Researcher: The target is a glutaredoxin domain-containing protein from Microsporidia.

Target sequence: MDHSPHELSAEEKRNEDELNNIFFKLQNYTNIIAYEKDEKEIDLLLKYIDDDEYIIVNLSISPILRDRFVKTYAVKKLPILISYSTNIYNDEKLSACLEERKVNEDSFIDHKIDRMVGEKKVMIFIKGSPDKPECKFTKELISQFDELQLKNGKDYSYFNIKMDNKVRNRLKKRNNWPTFPQIYIDRLFVGGLDTFKKMKEKKIVQKMLFPGDKEEID

Starting minibinder: MEEIALRKAKILERLLKRLENGKDPDDKLIEEIIKALKEFAREGDISPEEARKFFQEFLKYILGEDEE

In silico complex, binder last:
């Protein structure tokens, strides 16, 4: 009698797929807070967190999740903060980490913005989405992008600044630019809609988007 | 290295001065400036903040003064 050690039951296989999906999602968050249910202070500490940059993981819900989490991040204690998938705060109390983040908040927000502007050749910060613009300037910008045959998810990424006031306010200060949309090409801040249209009229934006291209209509 | 960054910043300053002194924008000069900004920022030879400052100065000359 020889059973294959690699075969999983349907439940075990489903749990592995769920775990893979969970850890895939975790890699996209700037800040992970992990805890076990028996931590007295977690409810108080969660009051320091009122934005969507954190994902909160309760490791007591699944021993399999806990074991994989601990191994993946080389966790030595709980509760713990993990930032940018690589900063594992094994040597600091969570409350101290959260206070330090508050003092350095602009730096963390800048890191998030820098990651976003590097995703695609073009990044736009807009009110709404390309499919559902929430102001006329965003709607006009998307029309301009359509004329240049730029595709959402391929040629450009977007961020709806109504989803995160900290990002919204930081962009205004960082770029010294009080309005939206705000546009980046090749990690360079271009400006807003009016600047983009002027660059398009002078063929400058085309030189940035399509280097070495001739004046092709198609 | 700061020596590399100083040399690359000097190249950009020279290109922008040529743009400022020209009467009509030269497409070759414009493309050279765009290429230099992208290359220097991508390679880390100048900081993102420096690249932004040079790019905004470039836009100022090419589009006219303040765009607001």
């Amino acid at each position: 009698m020889d059973h294959s050690p690699h075969e999983l039951s349907a439940e075990e296989k489903r749990n592995e797929d769920e775990l893979n999906n969970i850890f895939f999602k975790l890699q996209n968050y700037t800040n992970i807070i992990a805890y076990e249910k028996d931590e007295k202070e977690i409810d108080l500490l969660l009051k320091y967190i009122d934005d969507d940059e954190y994902i909160i993981v309760n490791l007591s819900i699944s021993p399999i999740l806990r074991d994989r989490f601990v191994k993946t991040y080389a966790v030595k204690k709980l509760p713990i903060l993990i930032s940018y998938s690589t900063n594992i705060y094994n040597d600091e109390k969570l409350s101290a980490c959260l206070e330090e983040r508050k003092v350095n908040e602009d730096s963390f927000i800048d890191h998030k913005i820098d990651r976003m502007v590097g995703e695609k050749k073009v990044m736009i910060f807009i009110k709404g989405s390309p499919d559902k613009p929430e102001c006329k300037f965003t709607k006009e910008l998307i029309s301009q992008f359509d004329e240049l045959q730029l595709k959402n998810g391929k040629d450009y990424s977007y961020f709806n600044i109504k989803m995160d006031n900290k990002v919204r306010n930081r962009l205004k200060k960082r770029n010294n630019w009080p309005t939206f949309p705000q546009i980046y090409i090749d990690r360079l801040f271009v400006g807003g809609l009016d600047t983009f249209k002027k660059m398009k009229e002078k063929k400058i934006v085309q030189k940035m988007l399509f280097p070495g291209d001739k004046e092709e209509i198609d | 290295m700061e020596e590399i960054a100083l040399r690359k910043a000097k190249i950009l300053e020279r290109l922008l001065k040529r743009l400022e002194n020209g009467k009509d924008p030269d497409d070759k000069l414009i493309e050279e400036i765009i290429k230099a900004l992208k290359e220097f920022a991508r390679e880390g030879d100048i900081s993102p903040e420096e690249a932004r400052k040079f790019f905004q100065e470039f836009l100022k000359y090419i589009l006219g003064e303040d765009e607001e």

Modeller: Every structure and outcome here is a computed prediction, not an assay measurement.

Researcher: What happens with tryptophan in place of Ile34 and serine in place of Glu68? The binder's Ile34, in helix 2, packs against the target's Met208, while Glu68 at the tail grazes its Trp177.

Modeller: The pair is expected to hurt, so the starting sequence remains the working design. Trp34 adds target Ile185, Asp186 and Leu188, and Ser68 makes no lasting contact. However, binder Glu31 loses its salt bridge to target Lys207, and binder Gln56 its hydrogen bond to target Phe189. The bulky ring may displace neighbouring contacts.

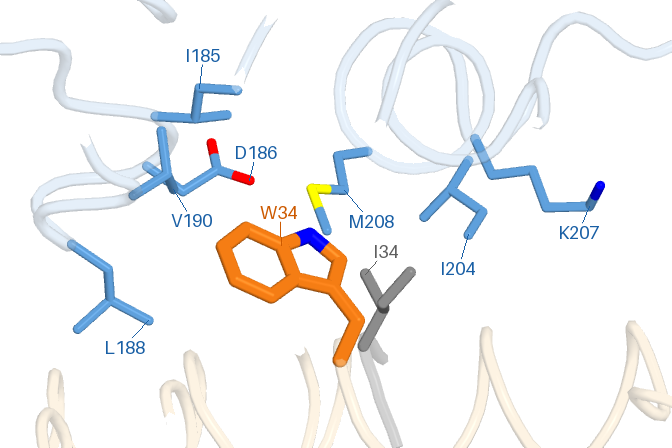
Tryptophan (orange) in place of Ile34 (gray), with target residues including Leu188 and Met208 in blue. Throughout, dashed lines are the polar contacts of just the one model drawn; the description keeps to bonds found in a majority of the models.

Researcher: And histidine in place of Phe55, with isoleucine in place of Leu63? Both sit in helix 3, Phe55 against target Leu188, Phe189, Val190 and Met208, and Leu63 against Lys198, Met199 and Lys202.

Modeller: This is expected to hurt badly, and the variant is dropped. No reliable binding arrangement emerges. Polar histidine probably suits that oily patch poorly, though isoleucine's branching could also matter.

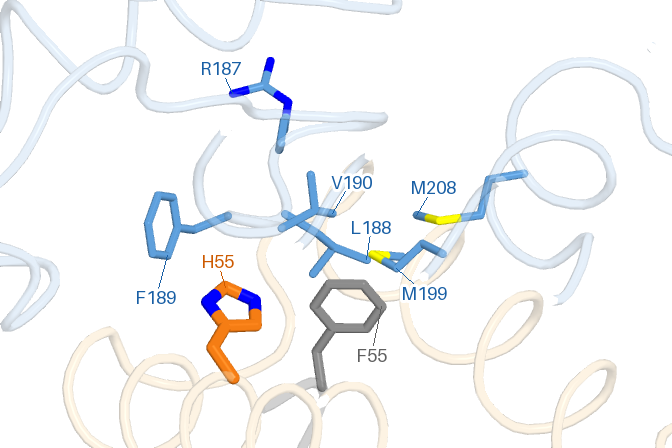
Histidine in place of Phe55, near target Leu188, Phe189, Val190 and Met208.

Researcher: What about glutamine in place of that same Phe55, plus arginine in place of Glu31, the helix 2 partner of target Lys207?

Modeller: That is also expected to hurt greatly, and is discarded. The binder finds no convincing placement. A polar amide on the hydrophobic patch and a positive charge facing lysine are both plausible causes.

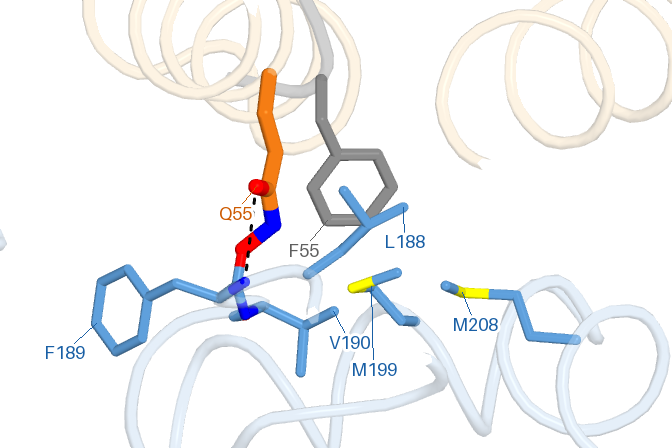
Glutamine in place of Phe55, beside target Leu188, Val190 and Met208.

Researcher: Suppose we have lysine in place of Phe55 and leucine in place of Gln56, which hydrogen-bonds to the backbone of target Phe189?

Modeller: We keep neither, as together they are expected to hurt severely. The complex becomes too uncertain to read. Burying a charge is likely costly, and leucine's side chain cannot hydrogen-bond.

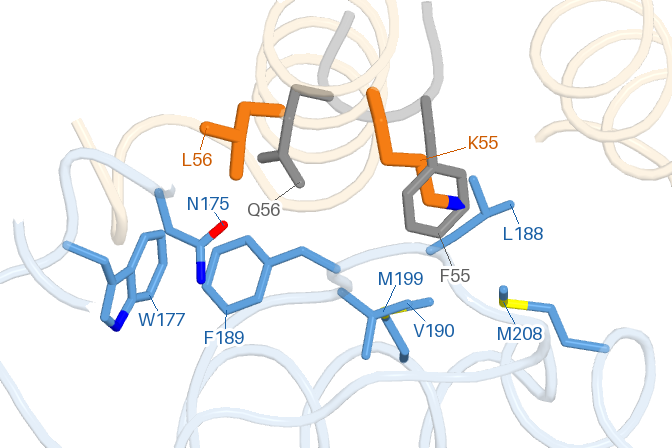
Lysine in place of Phe55 and leucine in place of Gln56, around target Leu188, Phe189 and Val190.

Researcher: How about isoleucine in place of Phe58 and phenylalanine in place of Glu68? Phe58, in helix 3, rests on target Ile204, and Glu68 skims Trp177.

Modeller: They are expected to hurt a great deal, so the working design stands. There is no dependable bound structure to explain why, though losing the ring at 58 might leave a packing gap.

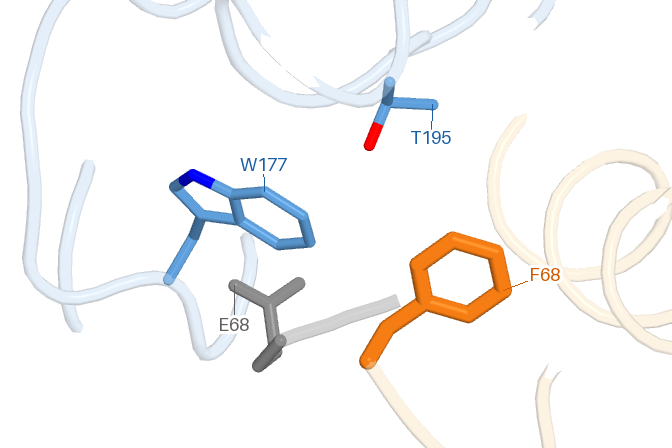
Phenylalanine in place of Glu68, laid onto the earlier design's pose near target Trp177 and Thr195.

Researcher: What do lysine in place of Ile11 and valine in place of Ile62 do? Ile11, in helix 1, has no regular target contact, while Ile62 in helix 3 meets Ile204.

Modeller: They are expected to help, and both enter the working design. Val62 still meets Ile204, and Lys11 stays off the interface. Binder Lys38 gains packing and a backbone hydrogen bond with target Met208, and binder Ala41 reaches target Leu188. The helices may settle differently, but neither mutation can be credited alone.

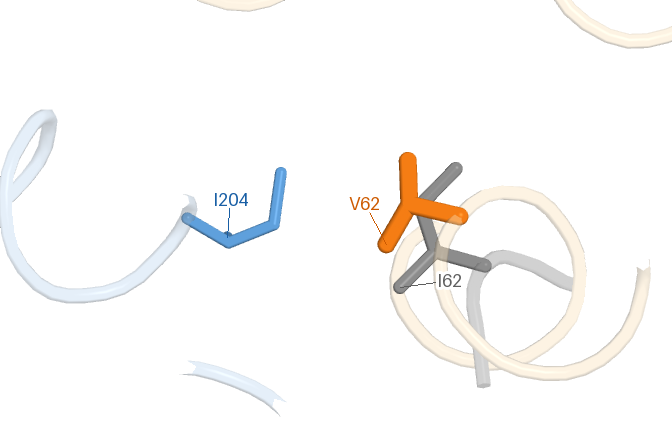
Valine in place of Ile62, next to target Ile204.

Researcher: In helix 2, what about asparagine in place of Glu31 and arginine in place of Ala41? Those residues currently contact target Lys207 and Leu188, respectively.

Modeller: This variant is expected to help as well, and becomes the working design. Asn31 only brushes Lys207, while Arg41 packs against target Arg187 and Leu188. Its long side chain may cover enough surface to offset the like charge of Arg187. The gain comes despite losing the salt bridge at 31 and binder Lys38's links to target Met208 and salt bridge to Asp186.

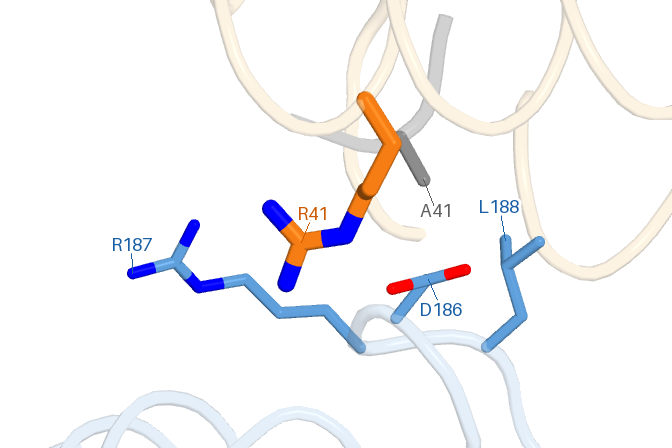
Arginine in place of Ala41, alongside target Asp186, Arg187 and Leu188.

Researcher: And methionine in place of both Gln56 and Leu63? Gln56 bonds to the target's Phe189 backbone, and Leu63 lies against Lys198, Met199 and Lys202.

Modeller: That is expected to hurt sharply, so both are left behind. Met56 packs against target Phe189 and Val190 without the hydrogen bond, and Met63 loses Lys202. Binder Lys38 regains its lost contacts, but these apparently cannot compensate.

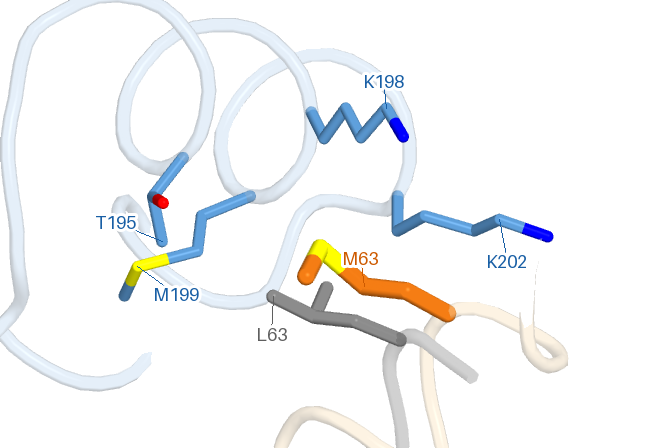
Methionine in place of Leu63, near target Lys198, Met199 and Lys202.

Researcher: What about glutamine in place of Glu32 and valine in place of Ala51? Glu32, in helix 2, is off the interface, and Ala51 in helix 3 grazes target Leu188.

Modeller: They are expected to make little difference and are not adopted. Binder Arg41 gains a hydrogen bond to the target's Arg187 backbone, but neither new residue engages the target more than before, which may explain the tie.

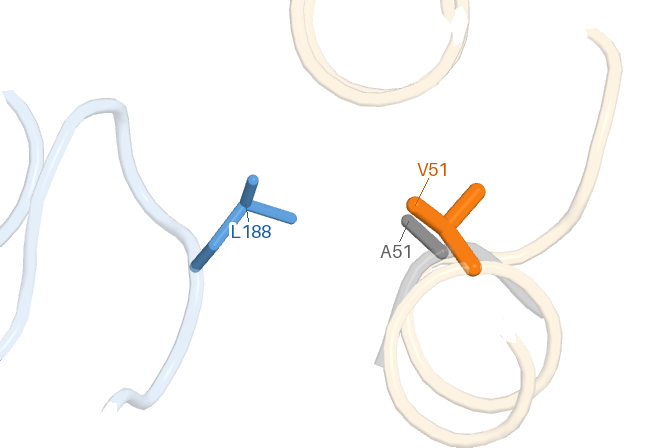
Valine in place of Ala51, by target Leu188.

Researcher: And alanine in place of Lys35, with proline in place of Asp66? Lys35 in helix 2 has no stable target partner, and Asp66 in the tail just reaches Lys202.

Modeller: No real change is expected, and the working design stays. Neither replacement holds a target contact, so both positions seem peripheral.

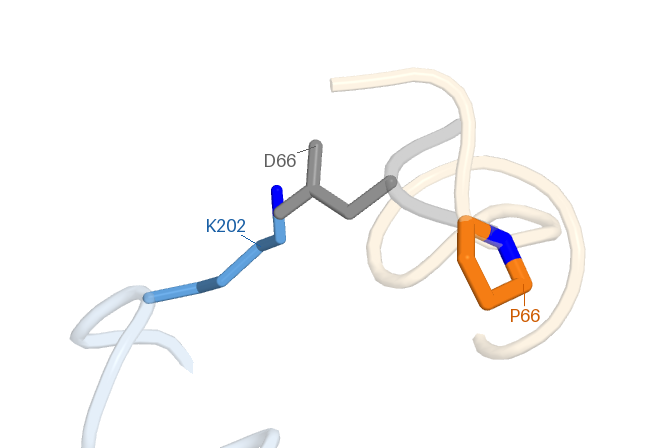
Proline in place of Asp66, near target Lys202.

Researcher: What happens with valine in place of Ile30 and methionine in place of Phe55? Ile30, in helix 2, touches target Ile204 and Lys207, and Phe55 covers the patch around Leu188 and Met208.

Modeller: These are expected to help, and both are carried forward. Val30 retains Lys207, while Met55 keeps Leu188, Val190 and Met208 but gives up Phe189. Binder Arg41 and Arg52 gain hydrogen bonds to the backbones of target Arg187 and Arg174, respectively. Unlike histidine, glutamine or lysine, methionine keeps position 55 hydrophobic, and its flexibility may ease the fit. Val30 could equally contribute.

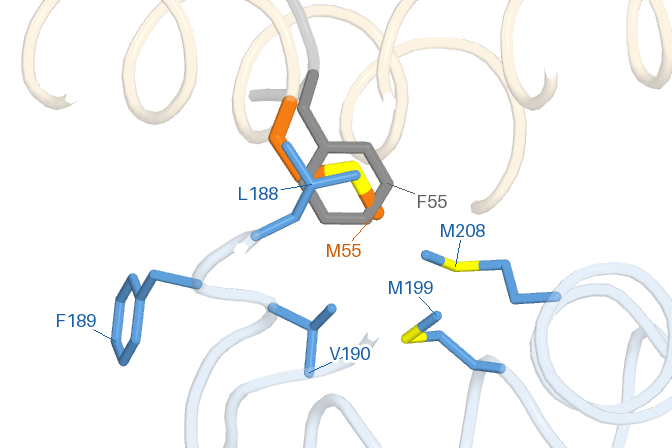
Methionine in place of Phe55, among target Leu188, Val190 and Met208.

Researcher: How does valine fare in place of both Ile46 and Ala51? Ile46 is a loop residue off the interface, and Ala51 lightly touches target Leu188.

Modeller: The combination is expected to hurt and is set aside. Contacts at both positions are unchanged, yet binder Gln56 loses its hydrogen bond to target Phe189. Val51 was tolerated in an earlier design, so Val46 may disturb the binder's own packing, but that is uncertain.

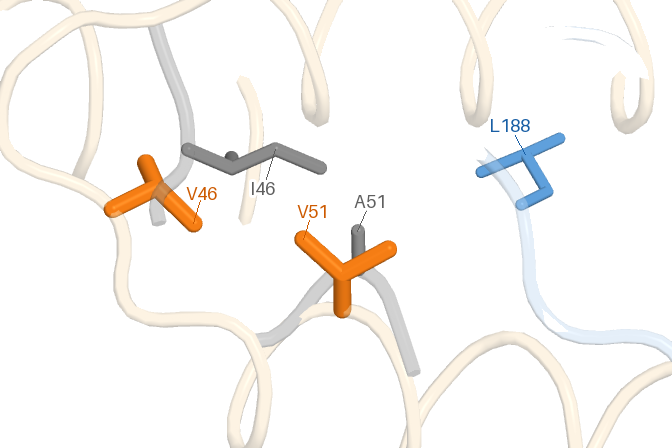
Valine in place of Ile46 and Ala51, with target Leu188.

Researcher: What about arginine in place of Pro48, with glutamine in place of the noncontacting Glu32? Pro48, early in helix 3, skims target Arg174.

Modeller: The expected effect is about nil, so neither stays. Gln32 remains off the interface. Arg48 packs against Arg174, but their like charges may cancel the benefit.

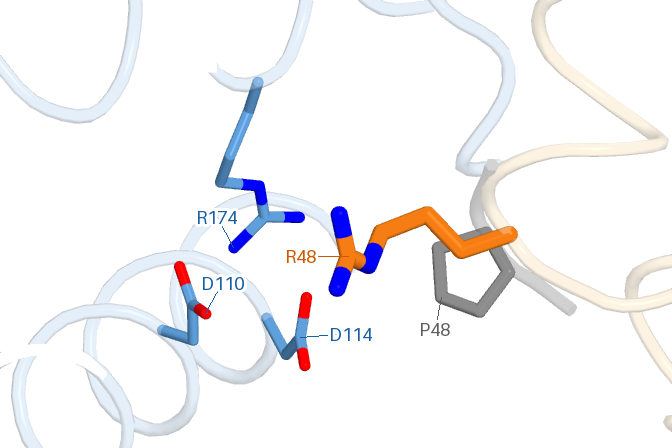
Arginine in place of Pro48, near target Asp110, Asp114 and Arg174.

Researcher: And glutamine in place of Glu32, with alanine in place of Arg41? Arg41 lies near target Arg174, packs against Arg187 and Leu188, and bonds to the Arg187 backbone.

Modeller: Here the mutations are expected to hurt, so Arg41 remains and Gln32 is dropped. Ala41 keeps only Leu188, and binder Arg52 loses its bond to target Arg174. Since Gln32 appeared in neutral variants, losing arginine's reach and hydrogen bond is the likelier cause.

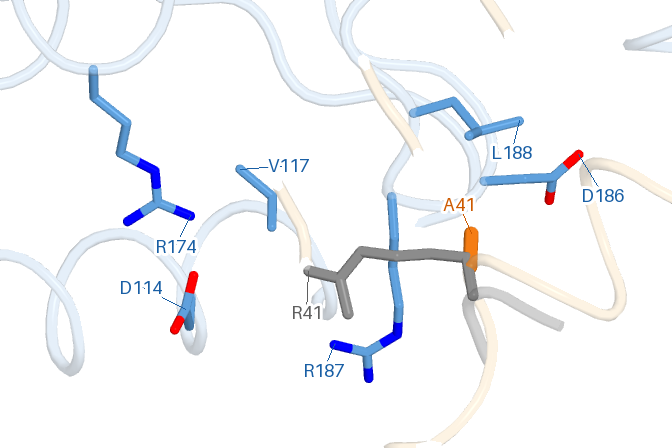
Alanine in place of Arg41, near target Arg174, Arg187 and Leu188.

Researcher: What if we have methionine in place of that Arg41 and tyrosine in place of Arg52? In helix 3, Arg52 bonds to the target's Arg174 backbone and packs against Asn175 and Phe189.

Modeller: That is expected to hurt heavily, and both arginines stay. Met41 touches only target Leu188, Tyr52 only Phe189, and binder Met55 loses Leu188. Hydrophobic bulk seems a poor substitute for the arginines' backbone hydrogen bonds.

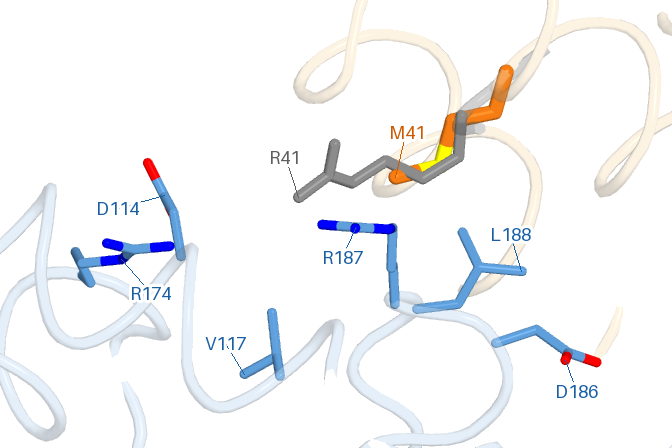
Methionine in place of Arg41, near target Asp186, Arg187 and Leu188.

Researcher: In helix 2, how about arginine in place of Lys38 and glutamine in place of Glu43? Lys38 again forms a salt bridge with target Asp186, close to Lys121, while Glu43 has no steady partner.

Modeller: Predicted binding is essentially unchanged, so the working design holds. Arg38 keeps the bridge and adds target Pro211, and Gln43 stays clear. Either positive residue appears adequate at 38.

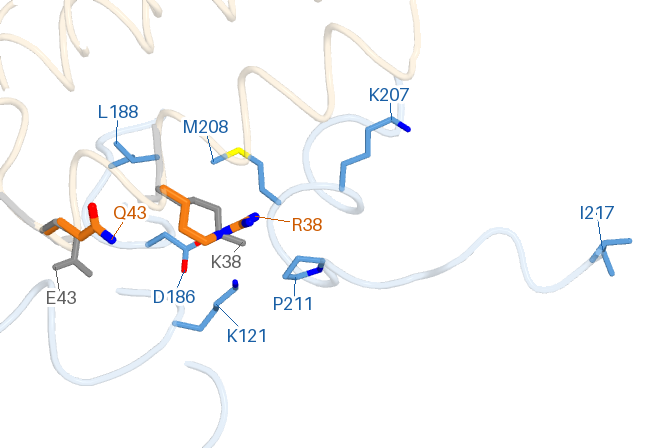
Arginine in place of Lys38 and glutamine in place of Glu43, with target Lys121, Asp186 and Pro211.

Researcher: And valine in place of Ile34, with lysine in place of Leu37? In helix 2, Ile34 meets target Lys207 and Met208, and Leu37 meets Leu188.

Modeller: They are expected to hurt considerably and are rejected. No trustworthy complex is predicted. Lysine probably brings charge into hydrophobic packing, and valine may underfill its space.

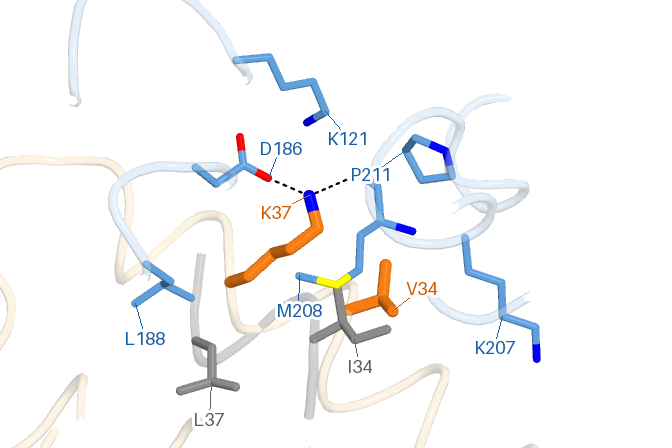
Valine in place of Ile34 and lysine in place of Leu37, near target Leu188, Lys207 and Met208.

Researcher: What about tryptophan in place of Asp27 and aspartate in place of Leu63? Asp27, in helix 2, forms a salt bridge with target Lys207, and Leu63 nestles against Lys198, Met199 and Lys202.

Modeller: We keep the working design, because this is expected to hurt greatly. The binder's position becomes unreliable. Tryptophan cannot form the bridge, and aspartate, despite the nearby lysines, probably cannot replace leucine's packing against Met199 and their hydrocarbon stems.

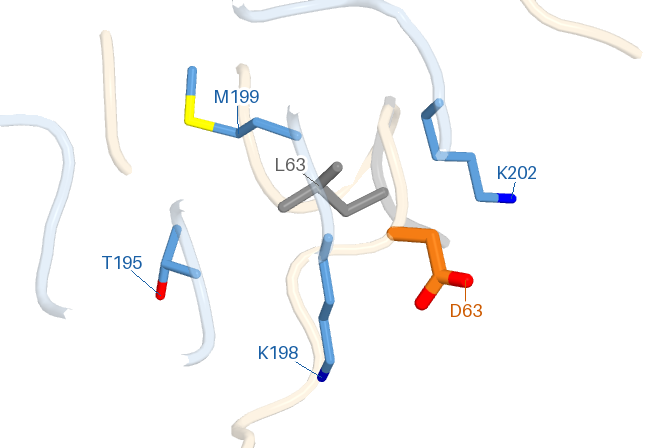
Aspartate in place of Leu63, laid onto the earlier design's pose near target Lys198, Met199 and Lys202.

Researcher: Which design is best overall?

Modeller: The one carrying Lys11, Val30, Asn31, Arg41, Met55 and Val62. It is predicted to bind far better than the start, with a confidently modelled interface.

Final sequence: MEEIALRKAKKLERLLKRLENGKDPDDKLVNEIIKALKEFRREGDISPEEARKFMQEFLKYVLGEDEE

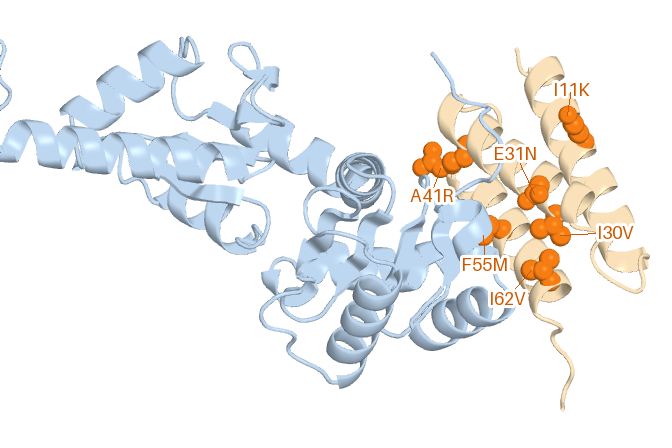
The final complex, with the target pale blue, the binder pale orange and side chains that differ from the start as orange spheres.

Researcher: So what does this target want from a binder?

Modeller: The predictions favor hydrophobic side chains from helices 2 and 3 over the target's Leu188, Val190, Met199, Ile204 and Met208. The binder supplies Ile34, Leu37, Met55, Phe58, Leu59, Val62 and Leu63, with Val30 against target Lys207.

Around that core, they favor hydrogen bonds to the target's backbone: binder Arg41 to Arg187, Arg52 to Arg174 and Gln56 to Phe189. Salt bridges join binder Asp27 to target Lys207, and lysine or arginine at 38 to target Asp186.

Since mutations came in pairs, individual effects remain inferences. Still, the predictions argue against polar or charged residues at 37, 55 and 63, a bulky ring at 34, and trading the backbone hydrogen bonds for hydrophobic contact alone.